Researcher: How can a small helical protein cover exposed hydrophobic side chains while satisfying the polar groups between them? That is the problem at this site on Trichinella dihydrofolate reductase.

The target: MAQVNIIVAICEKYGVGKNNSLPWHLSKEIQHFKKMTTSVSDPNKINAVIMGRNTWNSIPVKFRPLSGRLNIIVSSTMPQLNEEDVIVVSNWREAIEMVKHPLSEKFIETFWICGGAKLYKDVIESGLWNRLYVTWIMKEFDCDVFFSFPDKKTLKLVEDDRIPSDIQVEKGISYKYEVFENCMKRQS

The starting 66-residue minibinder: MTLEEVIEVAADLYADFAAEQDGLDEEEKEALREKLRRFIREDFPDYTGEELAVFVLPDFFVYALP

Predicted complex (target, then binder):
């Protein structure tokens, strides 16, 4: 059964953005996002990234879709696109019901929830997600958008072999990775 | 596309998207363009334009928009 995971980078006081952009630019952190959302344990499978329409529209046409992953756009008004590896769904729950990539027919291993803020909130409140992958940026930045973190009583800190356990440093900024399991979701 | 063309397309679209959401003036938009140009040049100095366009910039835009 495919996993439904959330991935997000958060600075001190839960900031995630300013003026519709990140206040930090950490290239290795971006590579971590790509690595985690692309990596499969079964090489015959593929991951999917789920994003809102505004997030999709922010990617210049020349640079989309995200390679190596099925791109799923959540929009009730957007038509299907005539592009390989891109699917439009009217709500994110439709996305996680997919079993296979529609063209390659590879099984989907993991659905990665990649934002924006409304999608994060909707998925978190539903309780239908497995793990939350957080990058904690250990510096406060002036932000106007914040992440609504789940109730800590519903979470269990877990380990993942793909994630460094030590503090990372890039451009003088320290950050670390944590992974939380949603204890309210039944395991099958 | 050349490396410089990819950088300029990315910088322009990044600044334009931010300005549409927050109403930035032209001085603020140019500051964002330069911030992105510097980021790409400093952090990905050995990438070709094609490598940036396929392997870096799609993820950057998804990652950067909370």
């Amino acid at each position: 059964m495919a996993q439904v995971n959330i991935i997000v980078a958060i600075c001190e006081k839960y900031g995630v953005g300013k003026n519709n952009s990140l206040p930090w630019h950490l290239s290795k952190e971006i590579q971590h996002f790509k690595k985690m959302t692309t990596s499969v344990s079964d090489p015959n499978k593929i991951n999917a990234v789920i994003m809102g329409r505004n997030t999709w529209n922010s990617i210049p046409v020349k640079f989309r879709p995200l390679s190596g992953r099925l791109n799923i756009i959540v929009s009730s008004t957007m038509p299907q696109l005539n592009e390989e590896d891109v699917i439009v769904v009217s709500n994110w729950r439709e996305a996680i019901e997919m079993v296979k990539h529609p063209l390659s027919e590879k099984f989907i291993e993991t659905f990665w929830i990649c934002g924006g803020a409304k999608l994060y909130k909707d998925v978190i409140e539903s309780g239908l997600w497995n793990r939350l992958y957080v990058t904690w940026i250990m510096k406060e930045f002036d932000c106007d958008v914040f992440f609504s973190f789940p109730d800590k009583k519903t979470l269990k800190l877990v380990e993942d072999d793909r994630i460094p356990s030590d503090i990372q440093v890039e451009k003088g900024i320290s950050y670390k990775y944590e992974v939380f399991e949603n204890c309210m979701k039944r395991q099958s | 596309m050349t490396l410089e063309e990819v950088i300029e397309v990315a910088a322009d679209l990044y600044a334009d998207f931010a300005a549409e959401q927050d109403g930035l003036d032209e001085e603020e938009k140019e500051a964002l363009r330069e911030k992105l140009r510097r980021f790409i040049r400093e952090d990905f100095p050995d990438y070709t334009g094609e490598e940036l366009a396929v392997f870096v910039l799609p993820d950057f835009f998804v990652y950067a928009l909370p």

Modeller: Every structure and outcome here is computed, and none is measured. Each variant adds binder mutations to the parent sequence, the best so far, and replaces it only if predicted to bind better.

Researcher: What does p.Phe17Leu + p.Pro58Met do?

Modeller: These sit in helices 1 and 3, with unknown contacts because the starting binder cannot be placed reliably. The variant is predicted to bind worse. Its placement is also uncertain, so contacts offer no explanation.

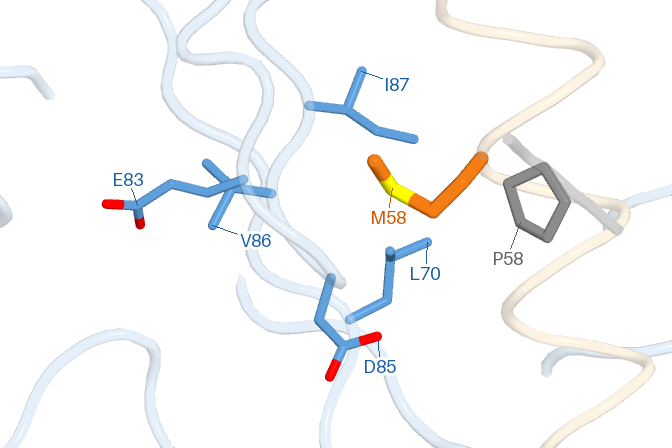
Overlay of p.Pro58Met near target Leu70, Val86 and Ile87, with the old side chain gray, the new orange and target residues blue. Dashes in these pictures mark polar contacts in a single prediction; the description keeps to bonds found in a majority of the models.

Researcher: And p.Pro58Phe + p.Pro66Tyr?

Modeller: Neither proline, in helix 3 or at the C-terminus, has known partners. Predicted binding is worse with the aromatic pair, and no dependable pose shows why.

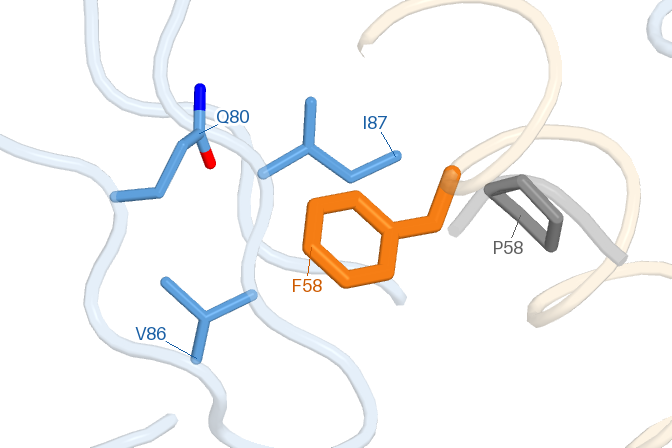
Overlay of p.Pro58Phe near target Gln80, Val86 and Ile87.

Researcher: What about p.Tyr14Val + p.Asp43Leu?

Modeller: This removes polar groups from helices 1 and 2, again with no contacts to consult. It is expected to bind worse, for reasons its unresolved position leaves open.

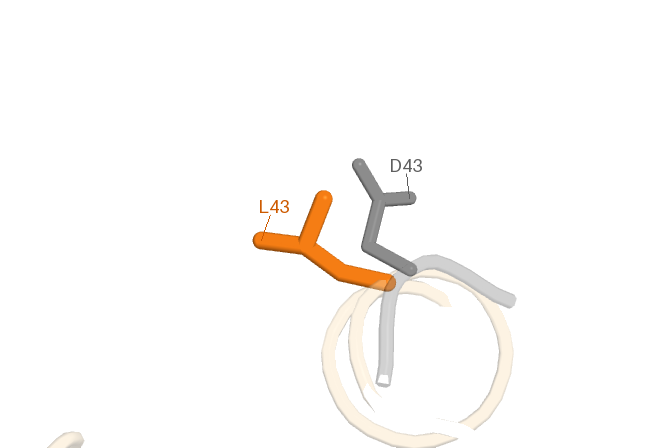
Overlay of p.Asp43Leu, with no target residue close enough to draw.

Researcher: How does p.Leu13His + p.Leu65Phe fare?

Modeller: The leucines lie in helix 1 and the tail, their partners undefined. This variant is predicted to bind far better and becomes the parent sequence. His13 hydrogen-bonds to the backbone of target Asn57 and Ser58 and rests against target Ile59 and Pro60. Phe65 meets target Ser58, while its backbone bonds to target Thr55. Histidine may fix the pose through bonds that leucine's side chain cannot make, though neither mutation is isolated.

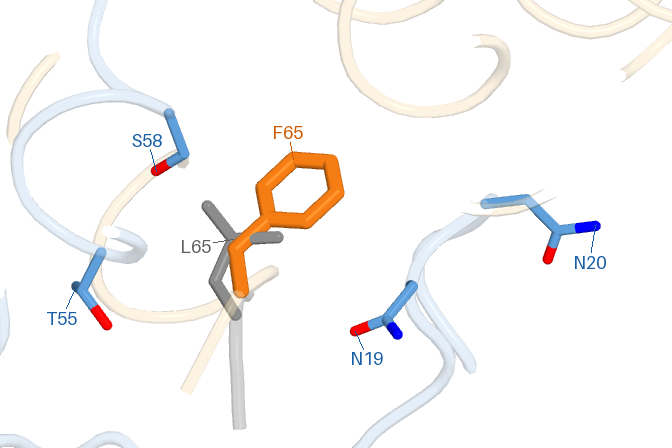
p.Leu65Phe beside target Asn19, Asn20, Thr55 and Ser58.

Researcher: What happens with p.Tyr63Val + p.Phe65Leu?

Modeller: Tyr63, in helix 3, nestles among target Ala9, Leu22, Trp24, Glu29 and Ile30, hydrogen-bonding to that tryptophan and glutamate. Phe65 contacts target Thr55 and Ser58. The prediction is far worse binding, with no reliable placement. Shrinking both aromatics probably removes too much packing, even with His13 present.

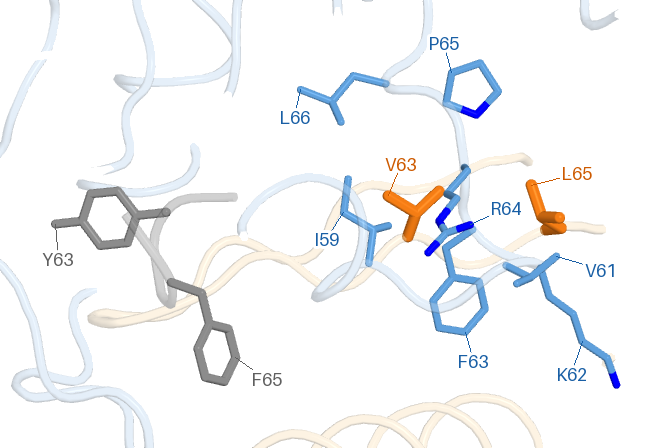
Overlay of p.Tyr63Val + p.Phe65Leu with target Ile59, Phe63 and Leu66.

Researcher: And p.Gln21Leu + p.Phe61Tyr?

Modeller: Gln21, in helix 1, touches target Asn19. Phe61, in helix 3, lies against target Ser58, Ile59 and Pro60, its backbone bonding to the serine. Modelled binding is far worse. The binder shifts, and neither new residue keeps a stable contact. Hydrogen bonds from His13 to target Ser58 and from Asp43 to target Ser27 disappear. The added hydroxyl may fit poorly, but losing the glutamine could also matter.

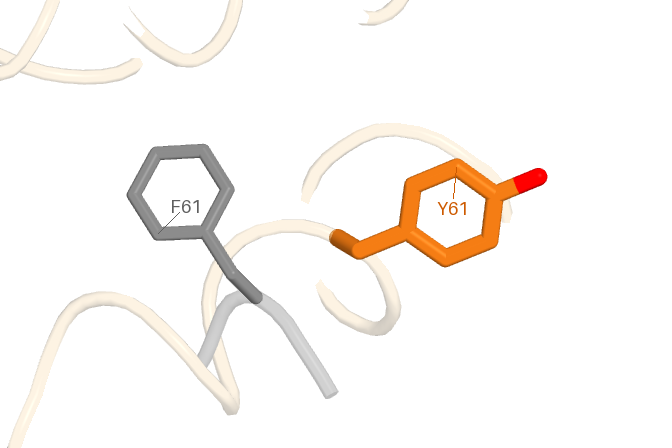
Overlay of p.Phe61Tyr, with no target residue within drawing range.

Researcher: What of p.Phe55His + p.Tyr63Leu?

Modeller: Both are in helix 3, Phe55 against target Lys34 and Tyr63 bonded to target Trp24 and Glu29. The pair is predicted to bind better and is carried forward. His55 keeps the lysine contact, while Leu63 meets target Glu29, Ile30 and Phe33. Binder Tyr14 and Phe39 gain target His25 and Leu26 respectively, although Val62 loses target Met51 and Phe65 its backbone bond. The smaller leucine may let the helices settle differently, but His55 could contribute too.

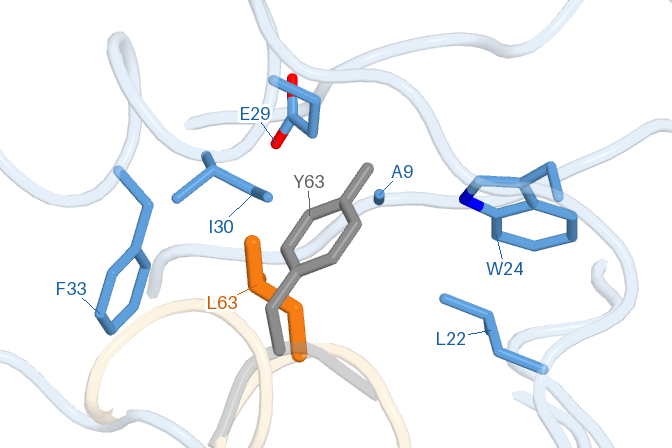
p.Tyr63Leu among target Trp24, Glu29, Ile30 and Phe33.

Researcher: How about p.Ala18Leu + p.Val62Ile?

Modeller: Ala18, in helix 1, touches target Asn20. Val62, in helix 3, sits among target Phe33, Thr55, Ile59 and Leu66. Computed binding gets worse. Leu18 only grazes target Asn19 and Ser21, and Ile62 trades target Ile59 for Met51 and Cys114. Extra bulk may displace helix 1, since His13 loses its bond to target Asn57 and Phe17 leaves target Asn54 and Asn57.

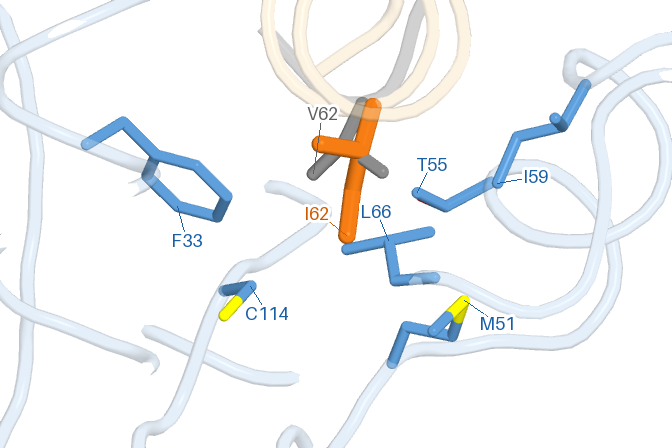
p.Val62Ile among target Phe33, Met51, Ile59 and Cys114.

Researcher: What follows from p.Asp22Asn + p.Lys35Arg?

Modeller: Loop residue Asp22 touches target Asn20, near the like charge of target Asp144. Lys35, in helix 2, leans on target His25. Predicted binding is about the same, so the parent sequence stays. Asn22 removes the charge and touches target Asn19 and Asn20, while Arg35 adds bonds to the backbone of target Leu22 and Pro23. Those may merely replace bonds to water.

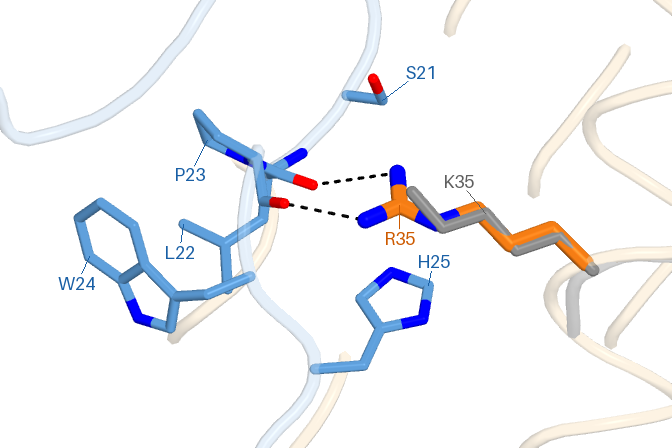
p.Lys35Arg beside target Leu22, Pro23 and His25.

Researcher: And p.Ala53Phe + p.Phe61Trp?

Modeller: In helix 3, Ala53 touches target Phe63, and Phe61 covers target Ser58 through Pro60. The variant is predicted to bind far worse. Phe53 reaches target Lys62 and Phe63. Trp61 also reaches that phenylalanine but loses target Ser58, and His13's bond to target Asn57 goes. Either larger ring might pry the binder away from this stretch.

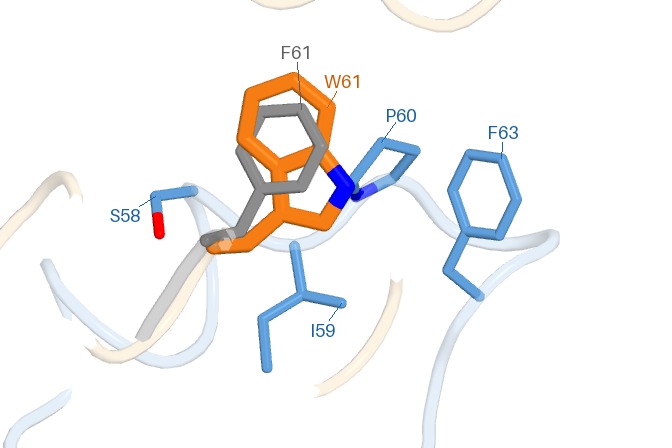
p.Phe61Trp against target Ser58, Ile59, Pro60 and Phe63.

Researcher: What does p.His13Tyr + p.Phe39Arg do?

Modeller: His13 bonds to the target backbone at Asn57 and Ser58. Phe39, in helix 2, covers target His25, Leu26, Ser27 and Ile30. Far worse binding is predicted, and no trustworthy pose remains. Tyrosine probably cannot reproduce histidine's bonding geometry, and arginine brings charge to a partly hydrophobic patch. Either could be responsible.

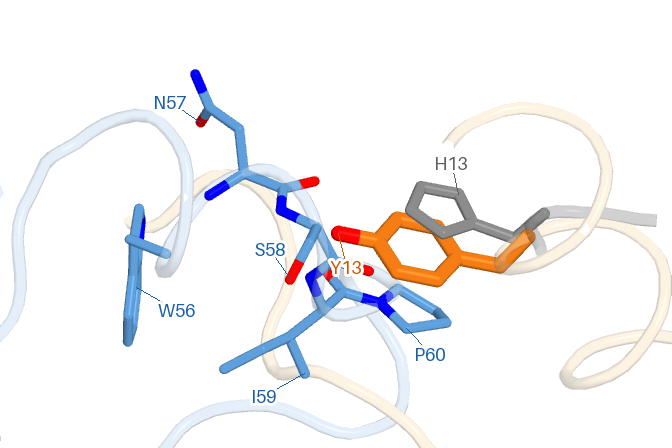
Overlay of p.His13Tyr near target Asn57, Ser58, Ile59 and Pro60.

Researcher: How does p.Val6Glu + p.Lys35Gln compare?

Modeller: Val6, in helix 1, rests on target Phe63, and Lys35 on target His25. This pair is expected to bind worse. Gln35 keeps its contact, while Glu6 leaves the aromatic ring for a salt bridge with target Lys62. His13 and Tyr14 lose bonds to target Asn57 and His25 respectively. The ion pair may not repay those losses.

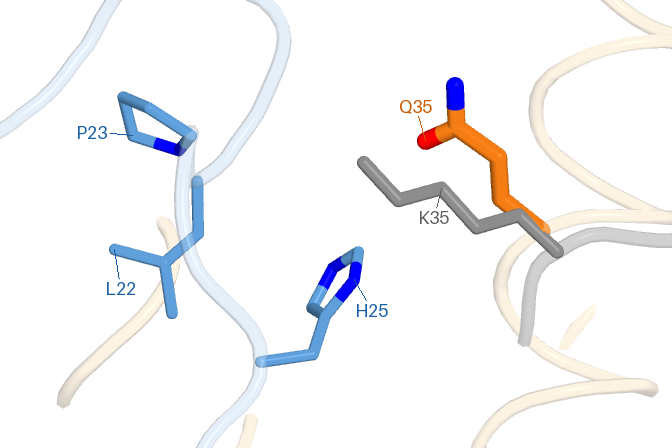
p.Lys35Gln beside target Leu22, Pro23 and His25.

Researcher: And p.Asp22Glu + p.Leu63Gln?

Modeller: Asp22 lies by target Asn20 and Asp144, and Leu63 against target Glu29, Ile30 and Phe33. Predicted binding is essentially unchanged, and neither mutation is kept. Glu22 remains near the like charge, and Gln63 retains only target Phe33. Gains elsewhere, including Val62 against target Met51, may compensate.

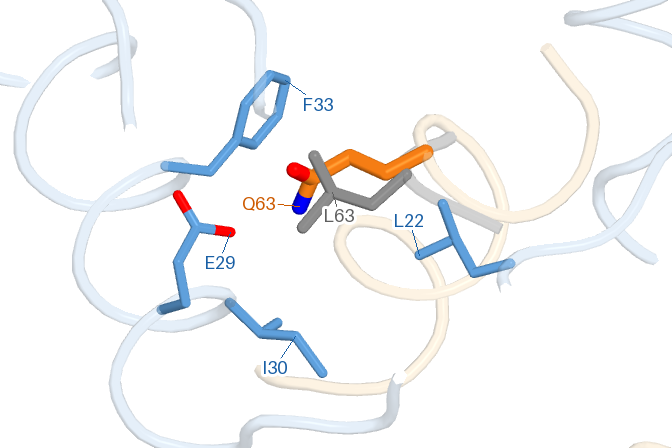
p.Leu63Gln among target Leu22, Glu29, Ile30 and Phe33.

Researcher: What about p.Leu57Trp + p.Pro58Phe?

Modeller: These helix 3 neighbours both touch target Phe63, and Pro58 also meets target Leu66. Binding comes out far worse in the prediction, with the binder's position unresolved. There is probably too little room for both large rings.

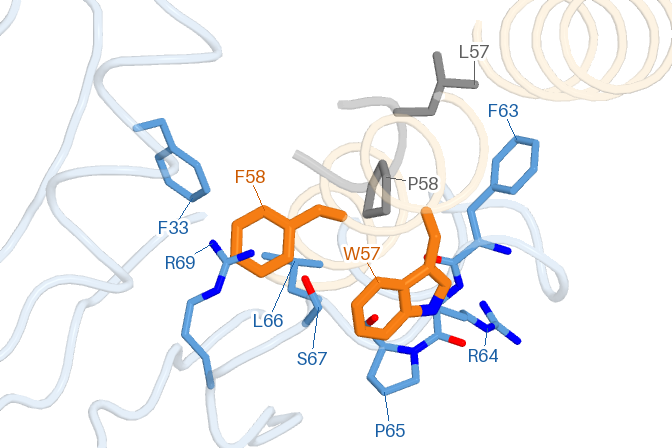
Overlay of p.Leu57Trp + p.Pro58Phe near target Phe33, Phe63 and Leu66.

Researcher: What comes of p.Phe39Tyr + p.Phe65Ile?

Modeller: Phe39 spans target His25 through Ser27 and Ile30, while Phe65 touches target Ser58. The variant is predicted to bind worse. Ile65 adds target Asn20, Asn54 and Thr55, but Tyr39 loses target Leu26 and Ser27. Its hydroxyl may disturb the fit, although the isoleucine could share the blame.

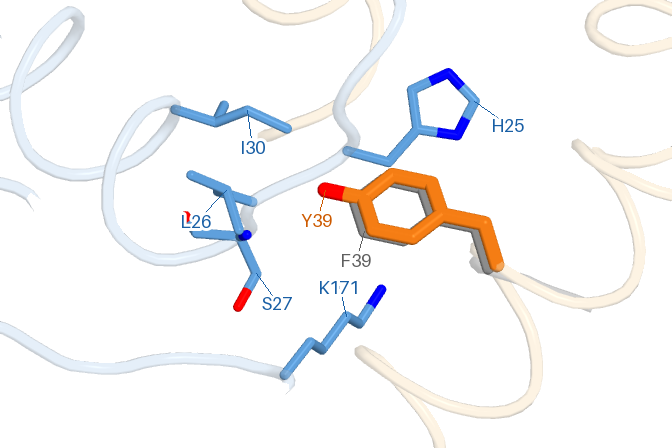
p.Phe39Tyr beside target His25, Leu26, Ser27 and Ile30.

Researcher: And p.Val6Asp + p.Phe17Tyr?

Modeller: Val6 contacts target Phe63, and Phe17 lies across target Asn54, Asn57 and Ser58. Modelled binding is worse. Asp6 keeps its contact and forms a salt bridge with target Lys62, while Tyr17 bonds to the backbone of target Asn54. Stripping water from these polar groups may cost more than the bonds return.

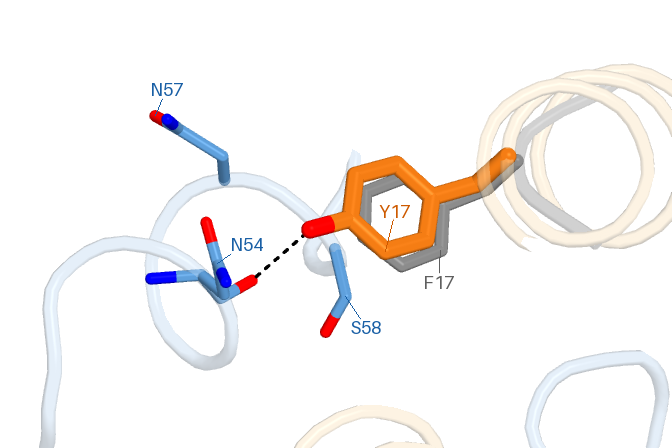
p.Phe17Tyr against target Asn54, Asn57 and Ser58.

Researcher: Which design ranks highest overall?

Modeller: The one carrying p.Leu13His + p.Phe55His + p.Tyr63Leu + p.Leu65Phe. It has a confidently modelled interface and is predicted to bind far better than the start.

Its sequence: MTLEEVIEVAADHYADFAAEQDGLDEEEKEALREKLRRFIREDFPDYTGEELAVHVLPDFFVLAFP

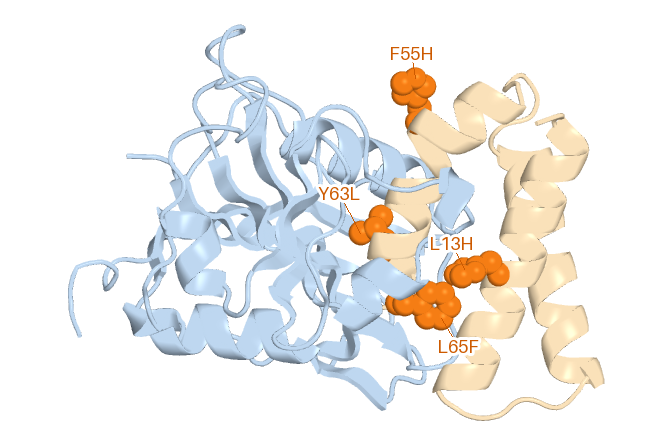
The whole final complex, with the target pale blue, the binder pale orange and side chains that differ from the start as orange spheres.

Researcher: So what does this target want from a binder?

Modeller: Mutations come in pairs here, so single-position preferences are inferences. The predictions favor histidine at binder position 13, bonding to the backbone of target Asn57 and Ser58, with phenylalanines at 17, 61 and 65 around that serine. They favor binder Phe39 on the target's His25 to Ile30 patch, and compact nonpolar side chains elsewhere: Val6, Leu57 and Pro58 around target Phe63, and Val62 against target Phe33. Binder His55 and Leu63 are favored together, though position 63 appears to tolerate glutamine, and 22 and 35 accept conservative changes.

They disfavor extra bulk along helix 3's contact face, tyrosine at 17, 39 or 61, and acids at 6. An added hydrogen bond or salt bridge does not by itself mean better predicted binding.